The target is the molybdopterin synthase sulfur carrier subunit from Psychrobacter.

Target sequence: MSITDATMDINILYFAGLADEAKCHEEKVTVRQSLSLTGLYEHLSQKHRFSRPQSQLRVAVNDYFVKWNEAIYDGDNVVFILPVAGG

Starting nanobody, numbered sequentially along the chain: QVQLQESGGGLVQAGGSLRLSCAASGSVFRIRLVDWDRQAPGKQRELVATILETGRALYADSVKGRFTISRDNAKNTVYLQMNSLKPEDTAVYYCNALIYDERLEGNEYWGQGTQVTVSS

Predicted structure:
Amino acid sequence: MSITDATMDINILYFAGLADEAKCHEEKVTVRQSLSLTGLYEHLSQKHRFSRPQSQLRVAVNDYFVKWNEAIYDGDNVVFILPVAGG
Amino acid sequence: QVQLQESGGGLVQAGGSLRLSCAASGSVFRIRLVDWDRQAPGKQRELVATILETGRALYADSVKGRFTISRDNAKNTVYLQMNSLKPEDTAVYYCNALIYDERLEGNEYWGQGTQVTVSS
Repeated sequence: MSITDATMDINILYFAGLADEAKCHEEKVTVRQSLSLTGLYEHLSQKHRFSRPQSQLRVAVNDYFVKWNEAIYDGDNVVFILPVAGG
Repeated sequence: QVQLQESGGGLVQAGGSLRLSCAASGSVFRIRLVDWDRQAPGKQRELVATILETGRALYADSVKGRFTISRDNAKNTVYLQMNSLKPEDTAVYYCNALIYDERLEGNEYWGQGTQVTVSS
């Protein structure tokens, strides 16, 4: 195993419809350190068969909304949110 | 029927504070989350803060350390405390909620908005 295969643990929090689809409110996942937020959501969406595309979501890392290109690190708390659509 | 009513907006000098309230009334079964959004004229709508059913709060970077969202479940009311206000915080602020009925199907509700104006 090369150093580029190093992993990190990410704490995932689910709310509303995503929690309903995942059938849990939180989980800890081990992923490769190079995995992006977009890649993380894609992985979890395949695992749980989420019905919502990334384009409908906001993402927060450690309690702050971030862009989908924000880097994540071992131990981070990641929240995926389907915000209430404003009129 | 559920209605959301915002209050607490107004005119304030830069550096000042305001506290917005969003009160939900009617047949409220379960509030899953409440957003505060804002929209300045000619600008896109911006998500400012979210409070989740568990009480966890999430914030936009632009309000980091200045705004605090909280909820009082007994009163079905969510608050946005805005400190150290800047002219760029000038906007109409909207309270939006995802509220589930007894069949656990979510309905989205929006307030009418409250104007916040921060003078330099």

Every structure and binding outcome here comes from prediction, and nothing has been measured.

The first candidate, T50V+L58F+Y59M in CDR2, underperforms the starting template in silico. V50 sits more snugly against target F65, and F58 covers the same target patch as the leucine: A60, D63, F65, V79 and I81. M59, however, loses the tyrosine's packing against target Y64 and its backbone hydrogen bonds to target D63 and F65, so the ring may help hold that backbone in register. Binder R32 and R56 also lose their packing against target A16 and L13, respectively.

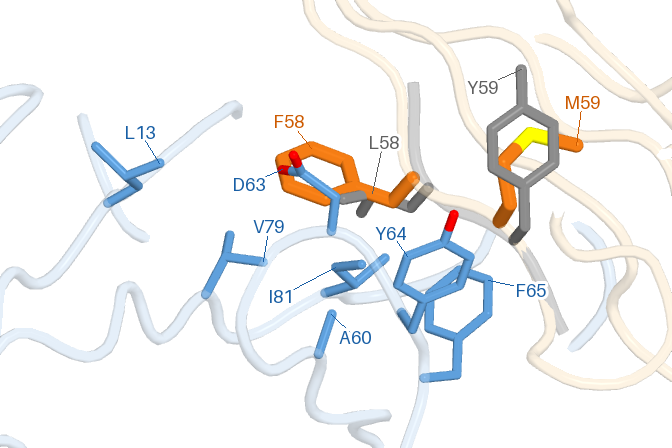
L58F and Y59M near target D63, Y64 and F65, with old side chains in gray, new ones in orange and target residues in blue. The close-ups each come from a single predicted structure, whose polar contacts are dashed; the text follows the consensus of the predictions, so the two can differ.

With R32E+Y100W, computed binding goes down. In the template, target D20 forms a salt bridge with R32 of CDR1 and a hydrogen bond with Y100 of CDR3. Glutamate cannot pair with another acid and only grazes target A16, while W100 finds no lasting partner. Losing both links to target D20 with nothing in return is a plausible cause.

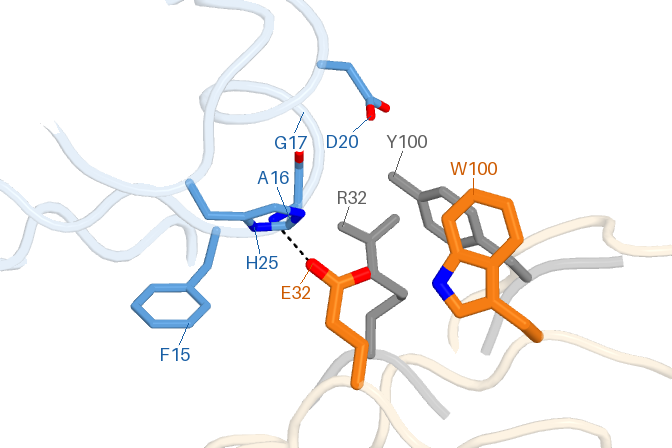
R32E and Y100W beside target A16 and D20.

L98I+Y100F, both in CDR3, gives a poorer predicted binder. I98 rests against target V84, which the leucine only brushes. F100 keeps the aromatic ring but lacks the hydroxyl, and the hydrogen bond to target D20 disappears. The added packing apparently does not make up for it.

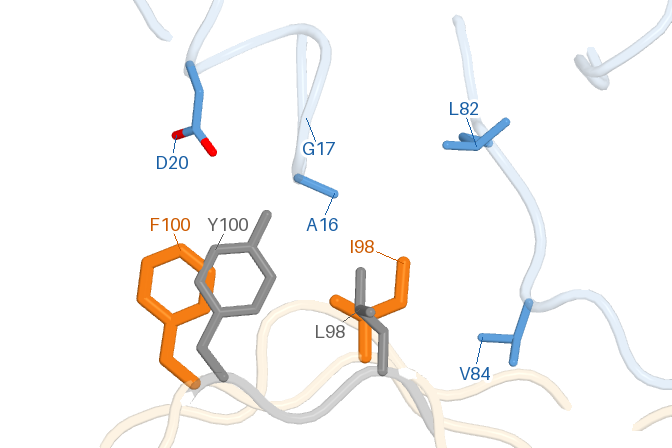
L98I and Y100F with target D20, L82 and V84.

R32L+D35N+E108D is expected to reduce affinity sharply. The changes affect the CDR1 salt bridge to target D20, the hydrogen bond from CDR1's D35 to the backbone of target V84, and the packing of CDR3's E108 against that valine. Two of the swaps look conservative, but one removes a charge and the other shortens the side chain. No reliable complex emerges, so the new contacts are unknown.

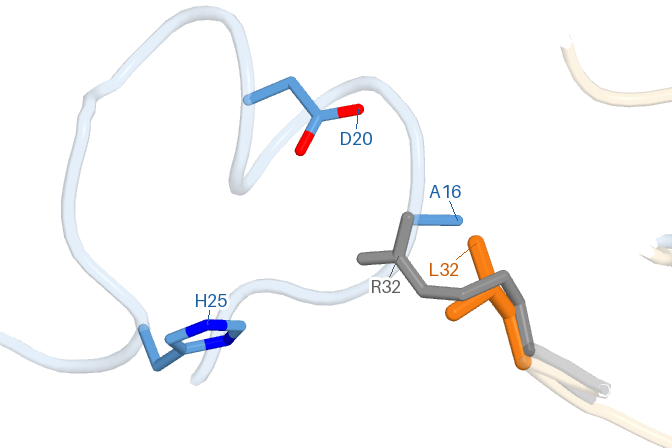
R32L near target A16 and D20, with the candidate laid onto the template's pose.

Next comes L33Y+L58F+N96E, a much poorer predicted binder. Tyrosine adds bulk where L33 of CDR1 lightly meets target I81, L82 and V84, and phenylalanine enlarges a central CDR2 contact. E96 puts a charge where the CDR3 asparagine lies against the nonpolar target V84. Any of these could contribute, but the model cannot place this candidate with confidence.

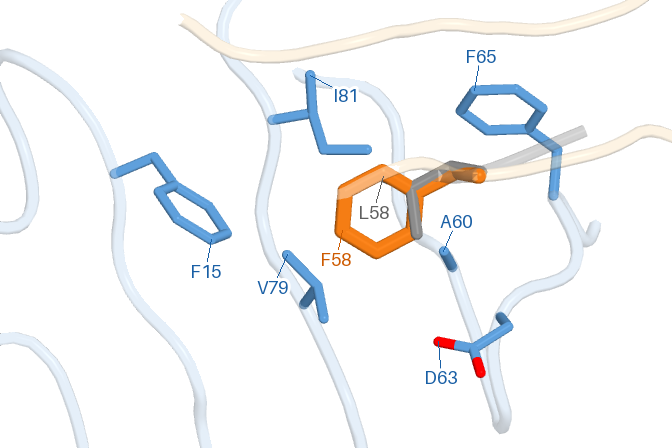
L58F among target A60, F65, V79 and I81.

Computed binding drops steeply for D35G+Y59K. Glycine has no side chain to bond with the backbone of target V84, and lysine puts a flexible, charged chain in place of the ring lying against target Y64. The binding mode becomes uncertain, perhaps because two separate anchors are disturbed at once.

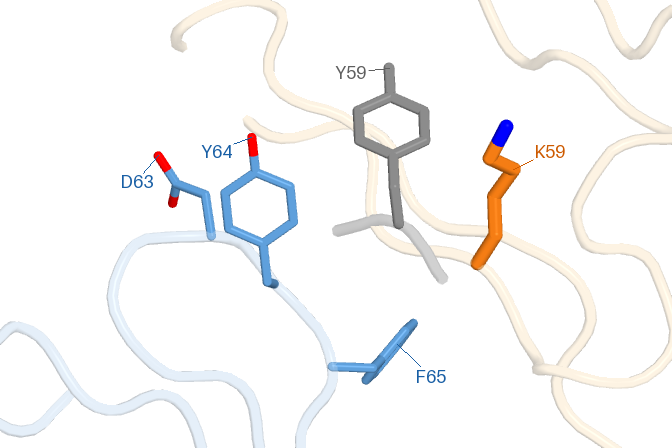
Y59K alongside target D63, Y64 and F65.

R56K+N96L outperforms the template in silico, and both changes are carried forward. In CDR2, K56 does what the arginine does, lying against target L13 and forming a salt bridge with target D63. In CDR3, L96 keeps the asparagine's contact with target V84. A hydrocarbon side chain may suit that valine better than an amide, but the contact partners are unchanged and neither change is tested alone.

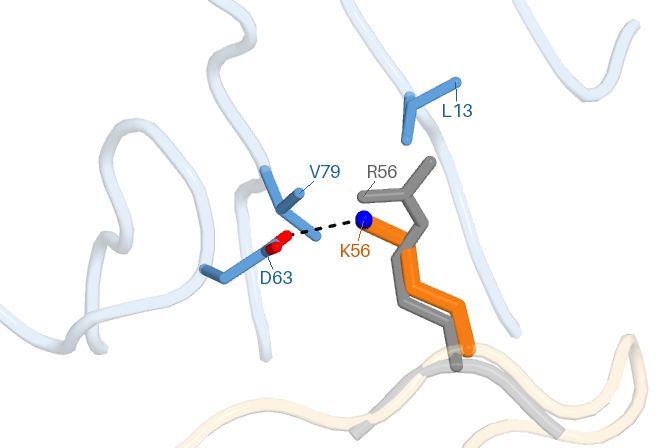
R56K with target L13, D63 and V79.

On this new template, R30F+R32E+E108A underperforms badly in silico. R30 of CDR1 has no stable target contact to lose. E32 reverses the charge facing target D20, and A108 trims away most of a side chain that leans on target V84. The predicted complex is too uncertain to show which of these matters.

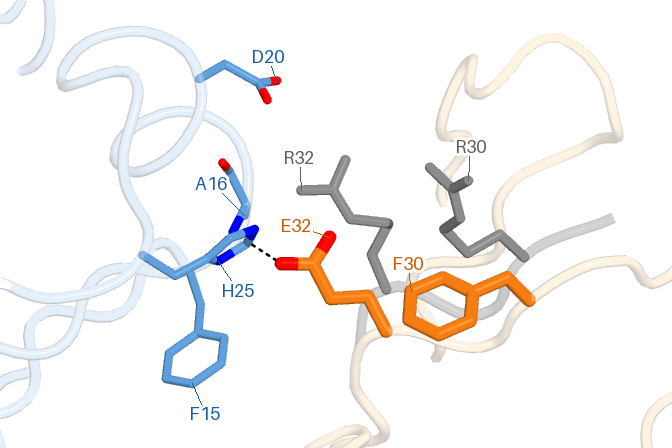
R32E and R30F shown with target F15, A16 and D20.

L33R+L58F+Y100G is expected to reduce affinity greatly. Binder L33 now rests on target V84, so arginine brings a charge to a nonpolar contact. F58 adds bulk at the patch around target F65, and G100 deletes the side chain that bonds to target D20 and may loosen CDR3. These are only possible causes, as the candidate has no dependable docking.

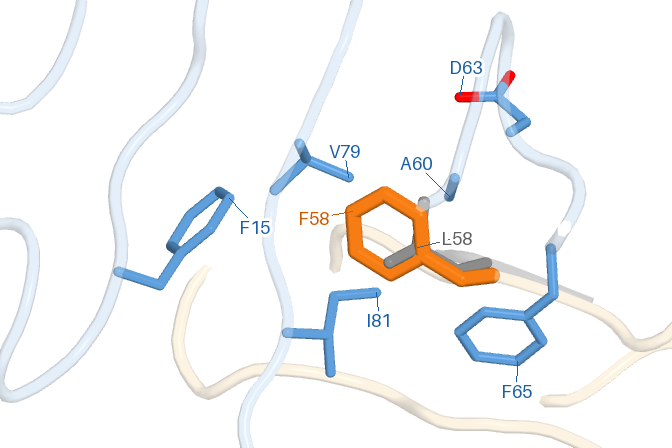
L58F near target F15, F65 and I81.

R32P+D35F+A97Q makes a far poorer predicted binder. Proline removes the charge that pairs with target D20 and constrains the CDR1 backbone. Phenylalanine cannot reproduce the aspartate's hydrogen bond to target V84, and glutamine enlarges a CDR3 residue that just reaches the same valine. Crowding there is conceivable, though no trustworthy structure is available to show it.

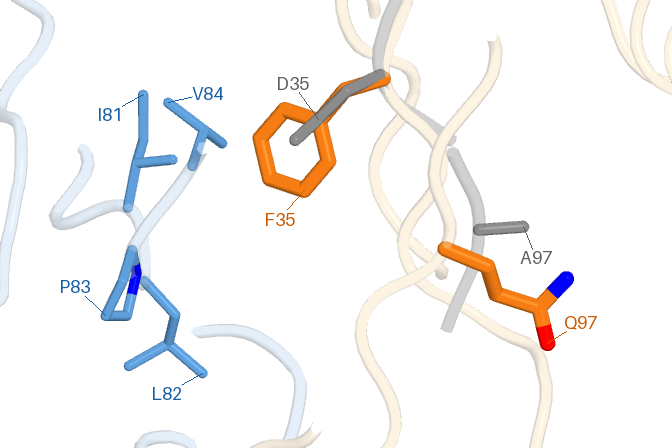
D35F and A97Q beside target I81, L82, P83 and V84.

For D35E+L58P+Y59E, computed binding goes down, and the nanobody adopts a different pose. E35 lies against target F15 instead of bonding to target V84. P58 retains only a glancing contact with target F65 out of the leucine's whole patch. E59 loses the backbone pairing with target D63 and F65 and merely skims target R58. Proline's restricted backbone may disfavor that pairing next door.

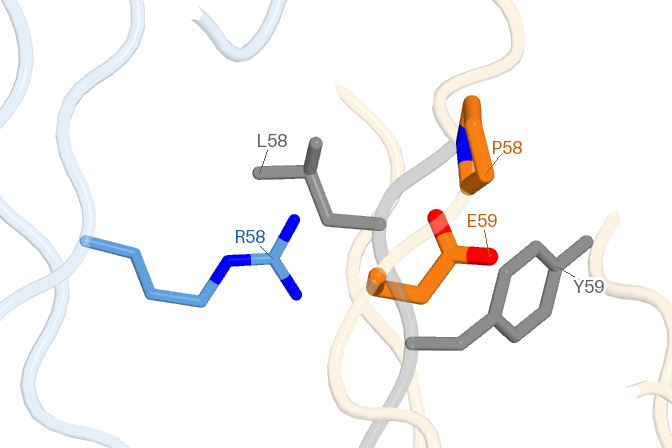
L58P and Y59E near target R58, with the template laid onto the candidate's pose.

L98R+E108A underperforms in silico. In CDR3, R98 exchanges the leucine's faint contacts with target A16 and V84 for faint ones with target P83 and V84, while A108 hardly reaches the valine that glutamate leans on. Binder L96 gains packing against target A85, but binder Y100 loses its hydrogen bond to target D20. The losses seem to outweigh the gain.

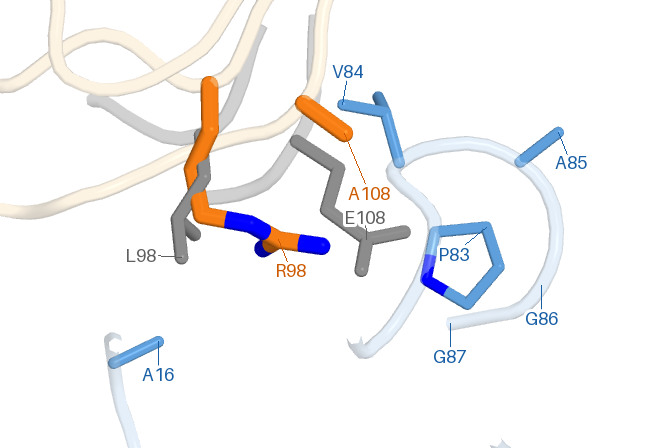
E108A and L98R with target A16, P83, V84 and A85.

A large fall in computed binding follows R32L+D35G+L58F. CDR1 gives up the side chains that bond to target D20 and V84, and the model finds no convincing arrangement. Every candidate with the bulkier F58 has so far fared worse, although always in company with other changes.

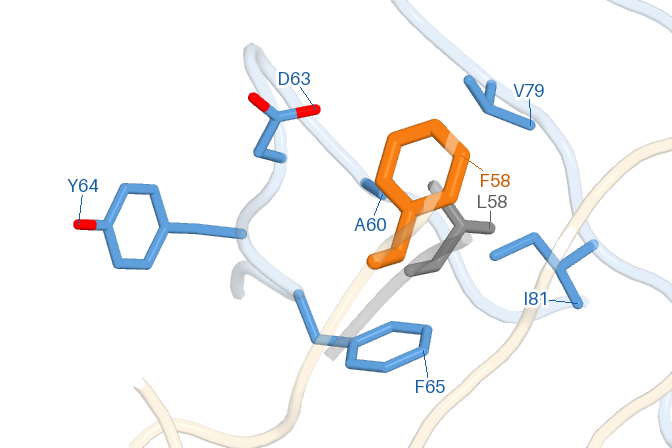
L58F with target A60, D63, F65 and I81.

R32E+T50S+L98R is expected to enhance affinity and becomes the template. This time R98 hydrogen bonds to the backbone of target L82 and P83, a job that suits arginine's long reach and multiple donors. E32 stays against target A16 but loses the salt bridge to target D20, and binder Y100 also lets go of that aspartate. The smaller S50 in CDR2 loosens the threonine's contact with target F65.

The new backbone bonds plausibly outweigh these losses, and the links to target D20 are evidently dispensable in the model. Both R32E and L98R appear in earlier, poorer candidates, so their value seems to depend on the accompanying changes.

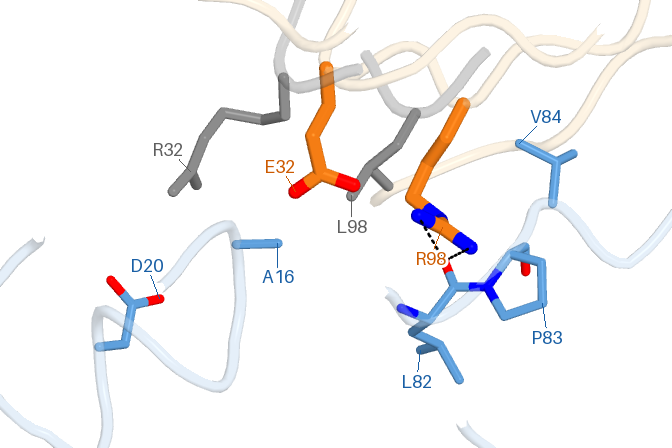
L98R and R32E near target A16, D20, L82 and P83.

L33N+L58R+L96Q underperforms that template by a wide margin in silico. Binder L33 lies against target P83 and V84, L96 against target V84, and L58 on the largely hydrophobic patch around target F65. Making all three leucines polar or charged probably raises the cost of burying them, and the nanobody can no longer be placed reliably.

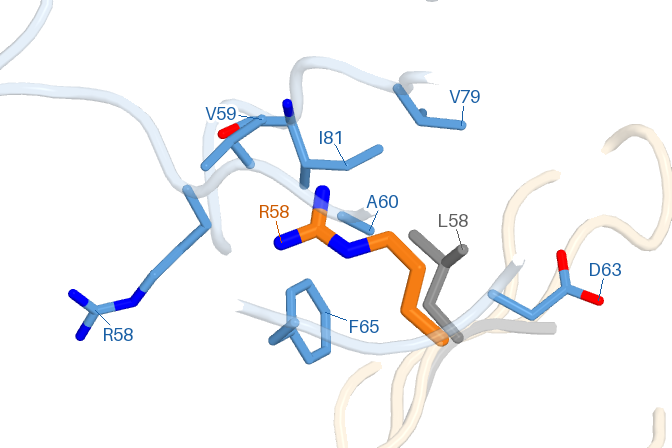
L58R near target A60, D63, F65 and I81, with the candidate laid onto the template's pose.

With L33E+S50K+A57P, the result is a much poorer predicted binder. E33 brings an acid to the nonpolar target P83 and V84, and K50 puts a long cation where serine just reaches target F65. P57 replaces an alanine that grazes target D63 and may distort CDR2. The docking is too doubtful to separate these effects.

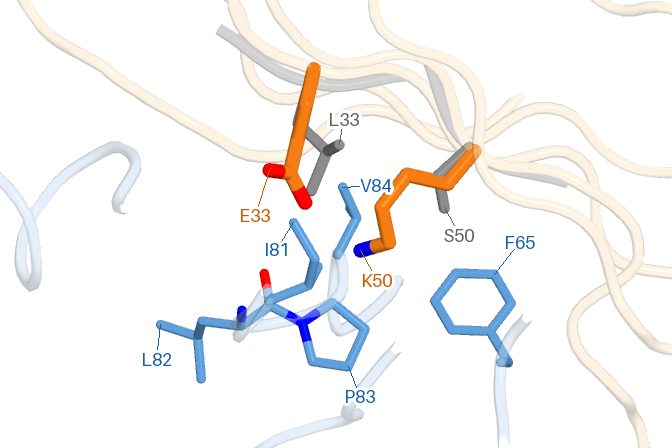
L33E and S50K near target F65, P83 and V84, with the candidate laid onto the template's pose.

L33M+L58P+E108W sends computed binding far down. Methionine keeps position 33 nonpolar, but proline is unlikely to span the leucine's broad patch at position 58. Tryptophan replaces a glutamate that, in this template, both touches target V84 and hydrogen bonds to the backbone of target A85. The prediction yields no credible complex in which to inspect them.

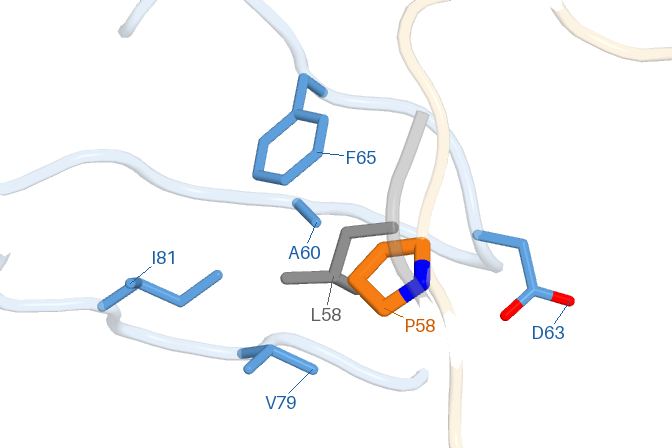
L58P among target A60, F65, V79 and I81.

D35L+Y59L+E108F is expected to reduce affinity substantially. The nonpolar side chains at binder positions 35 and 108 cannot hydrogen bond to the backbone of target V84 and A85, and L59 removes the ring next to target Y64. No well-defined binding mode remains, which suggests that extra hydrophobicity is no substitute for these particular contacts.

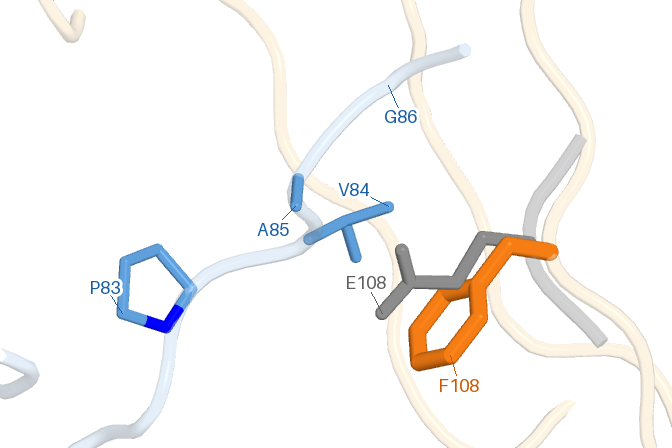
E108F beside target P83, V84 and A85, with the candidate laid onto the template's pose.

R30F+G106L+E108A is a better predicted binder, and all three changes are kept. Positions 30 in CDR1 and 106 in CDR3 make no persistent target contact before or after. A108 loses the bond to target A85 and only brushes target V84, so the changed residues' own contacts do not explain the result. Elsewhere, E53 of CDR2 gains packing against target F15 and a hydrogen bond to the backbone of target A16, which may reflect an indirect adjustment of the loops.

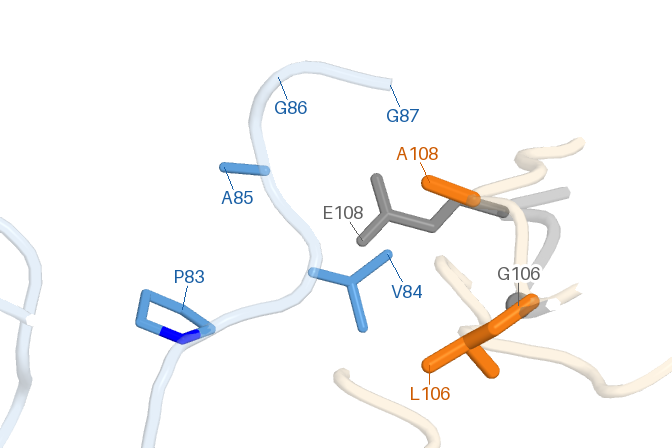
E108A and G106L with the target stretch from P83 to G87.

That candidate is the best overall and far outperforms the starting nanobody in silico. It carries R30F+R32E+T50S+R56K+N96L+L98R+G106L+E108A, and its interface is predicted with confidence.

Final sequence: QVQLQESGGGLVQAGGSLRLSCAASGSVFFIELVDWDRQAPGKQRELVASILETGKALYADSVKGRFTISRDNAKNTVYLQMNSLKPEDTAVYYCLARIYDERLELNAYWGQGTQVTVSS

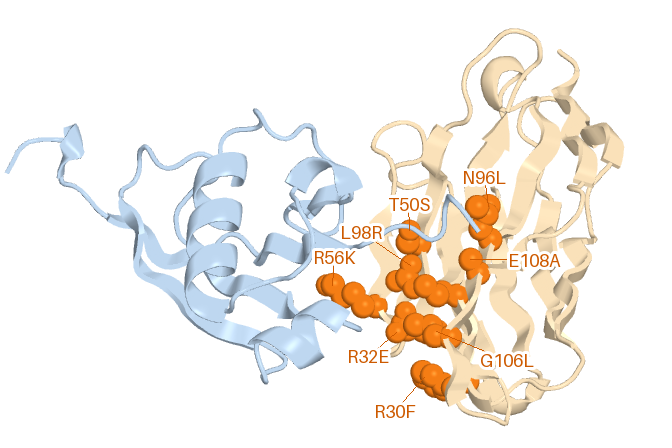
The whole final complex, with the target in pale blue, the binder in pale orange and side chains that differ from the start as orange spheres.

Against this target, the predictions favor a binder that holds three areas. Around target D63, Y64 and F65, they favor leucine at binder position 58, tyrosine at 59 with its backbone paired to the target's, and a positive charge at 56, supported by framework L47 and K64. Around target F15 and A16, binder E32, L52, E53 and T54 supply packing, and E53 adds a bond to the target backbone.

Along the target's C-terminal tail, the preference is for nonpolar packing combined with hydrogen bonds to the backbone. Binder L33 and L96 lie against target V84, D35 bonds to that valine's backbone, and R98 can bond to target L82 and P83 in a suitable sequence context. Framework W110 meets target G87.

The bonds to target D20 and the glutamate at binder position 108 can be given up when other contacts are gained. The predictions argue against charged or strongly polar replacements at binder positions 33, 58 and 96, a ring or proline at 58, and replacing D35 or Y59. Since every candidate combines several changes, these are trends, but all the predicted improvements keep binder L33, D35, L58 and Y59 intact.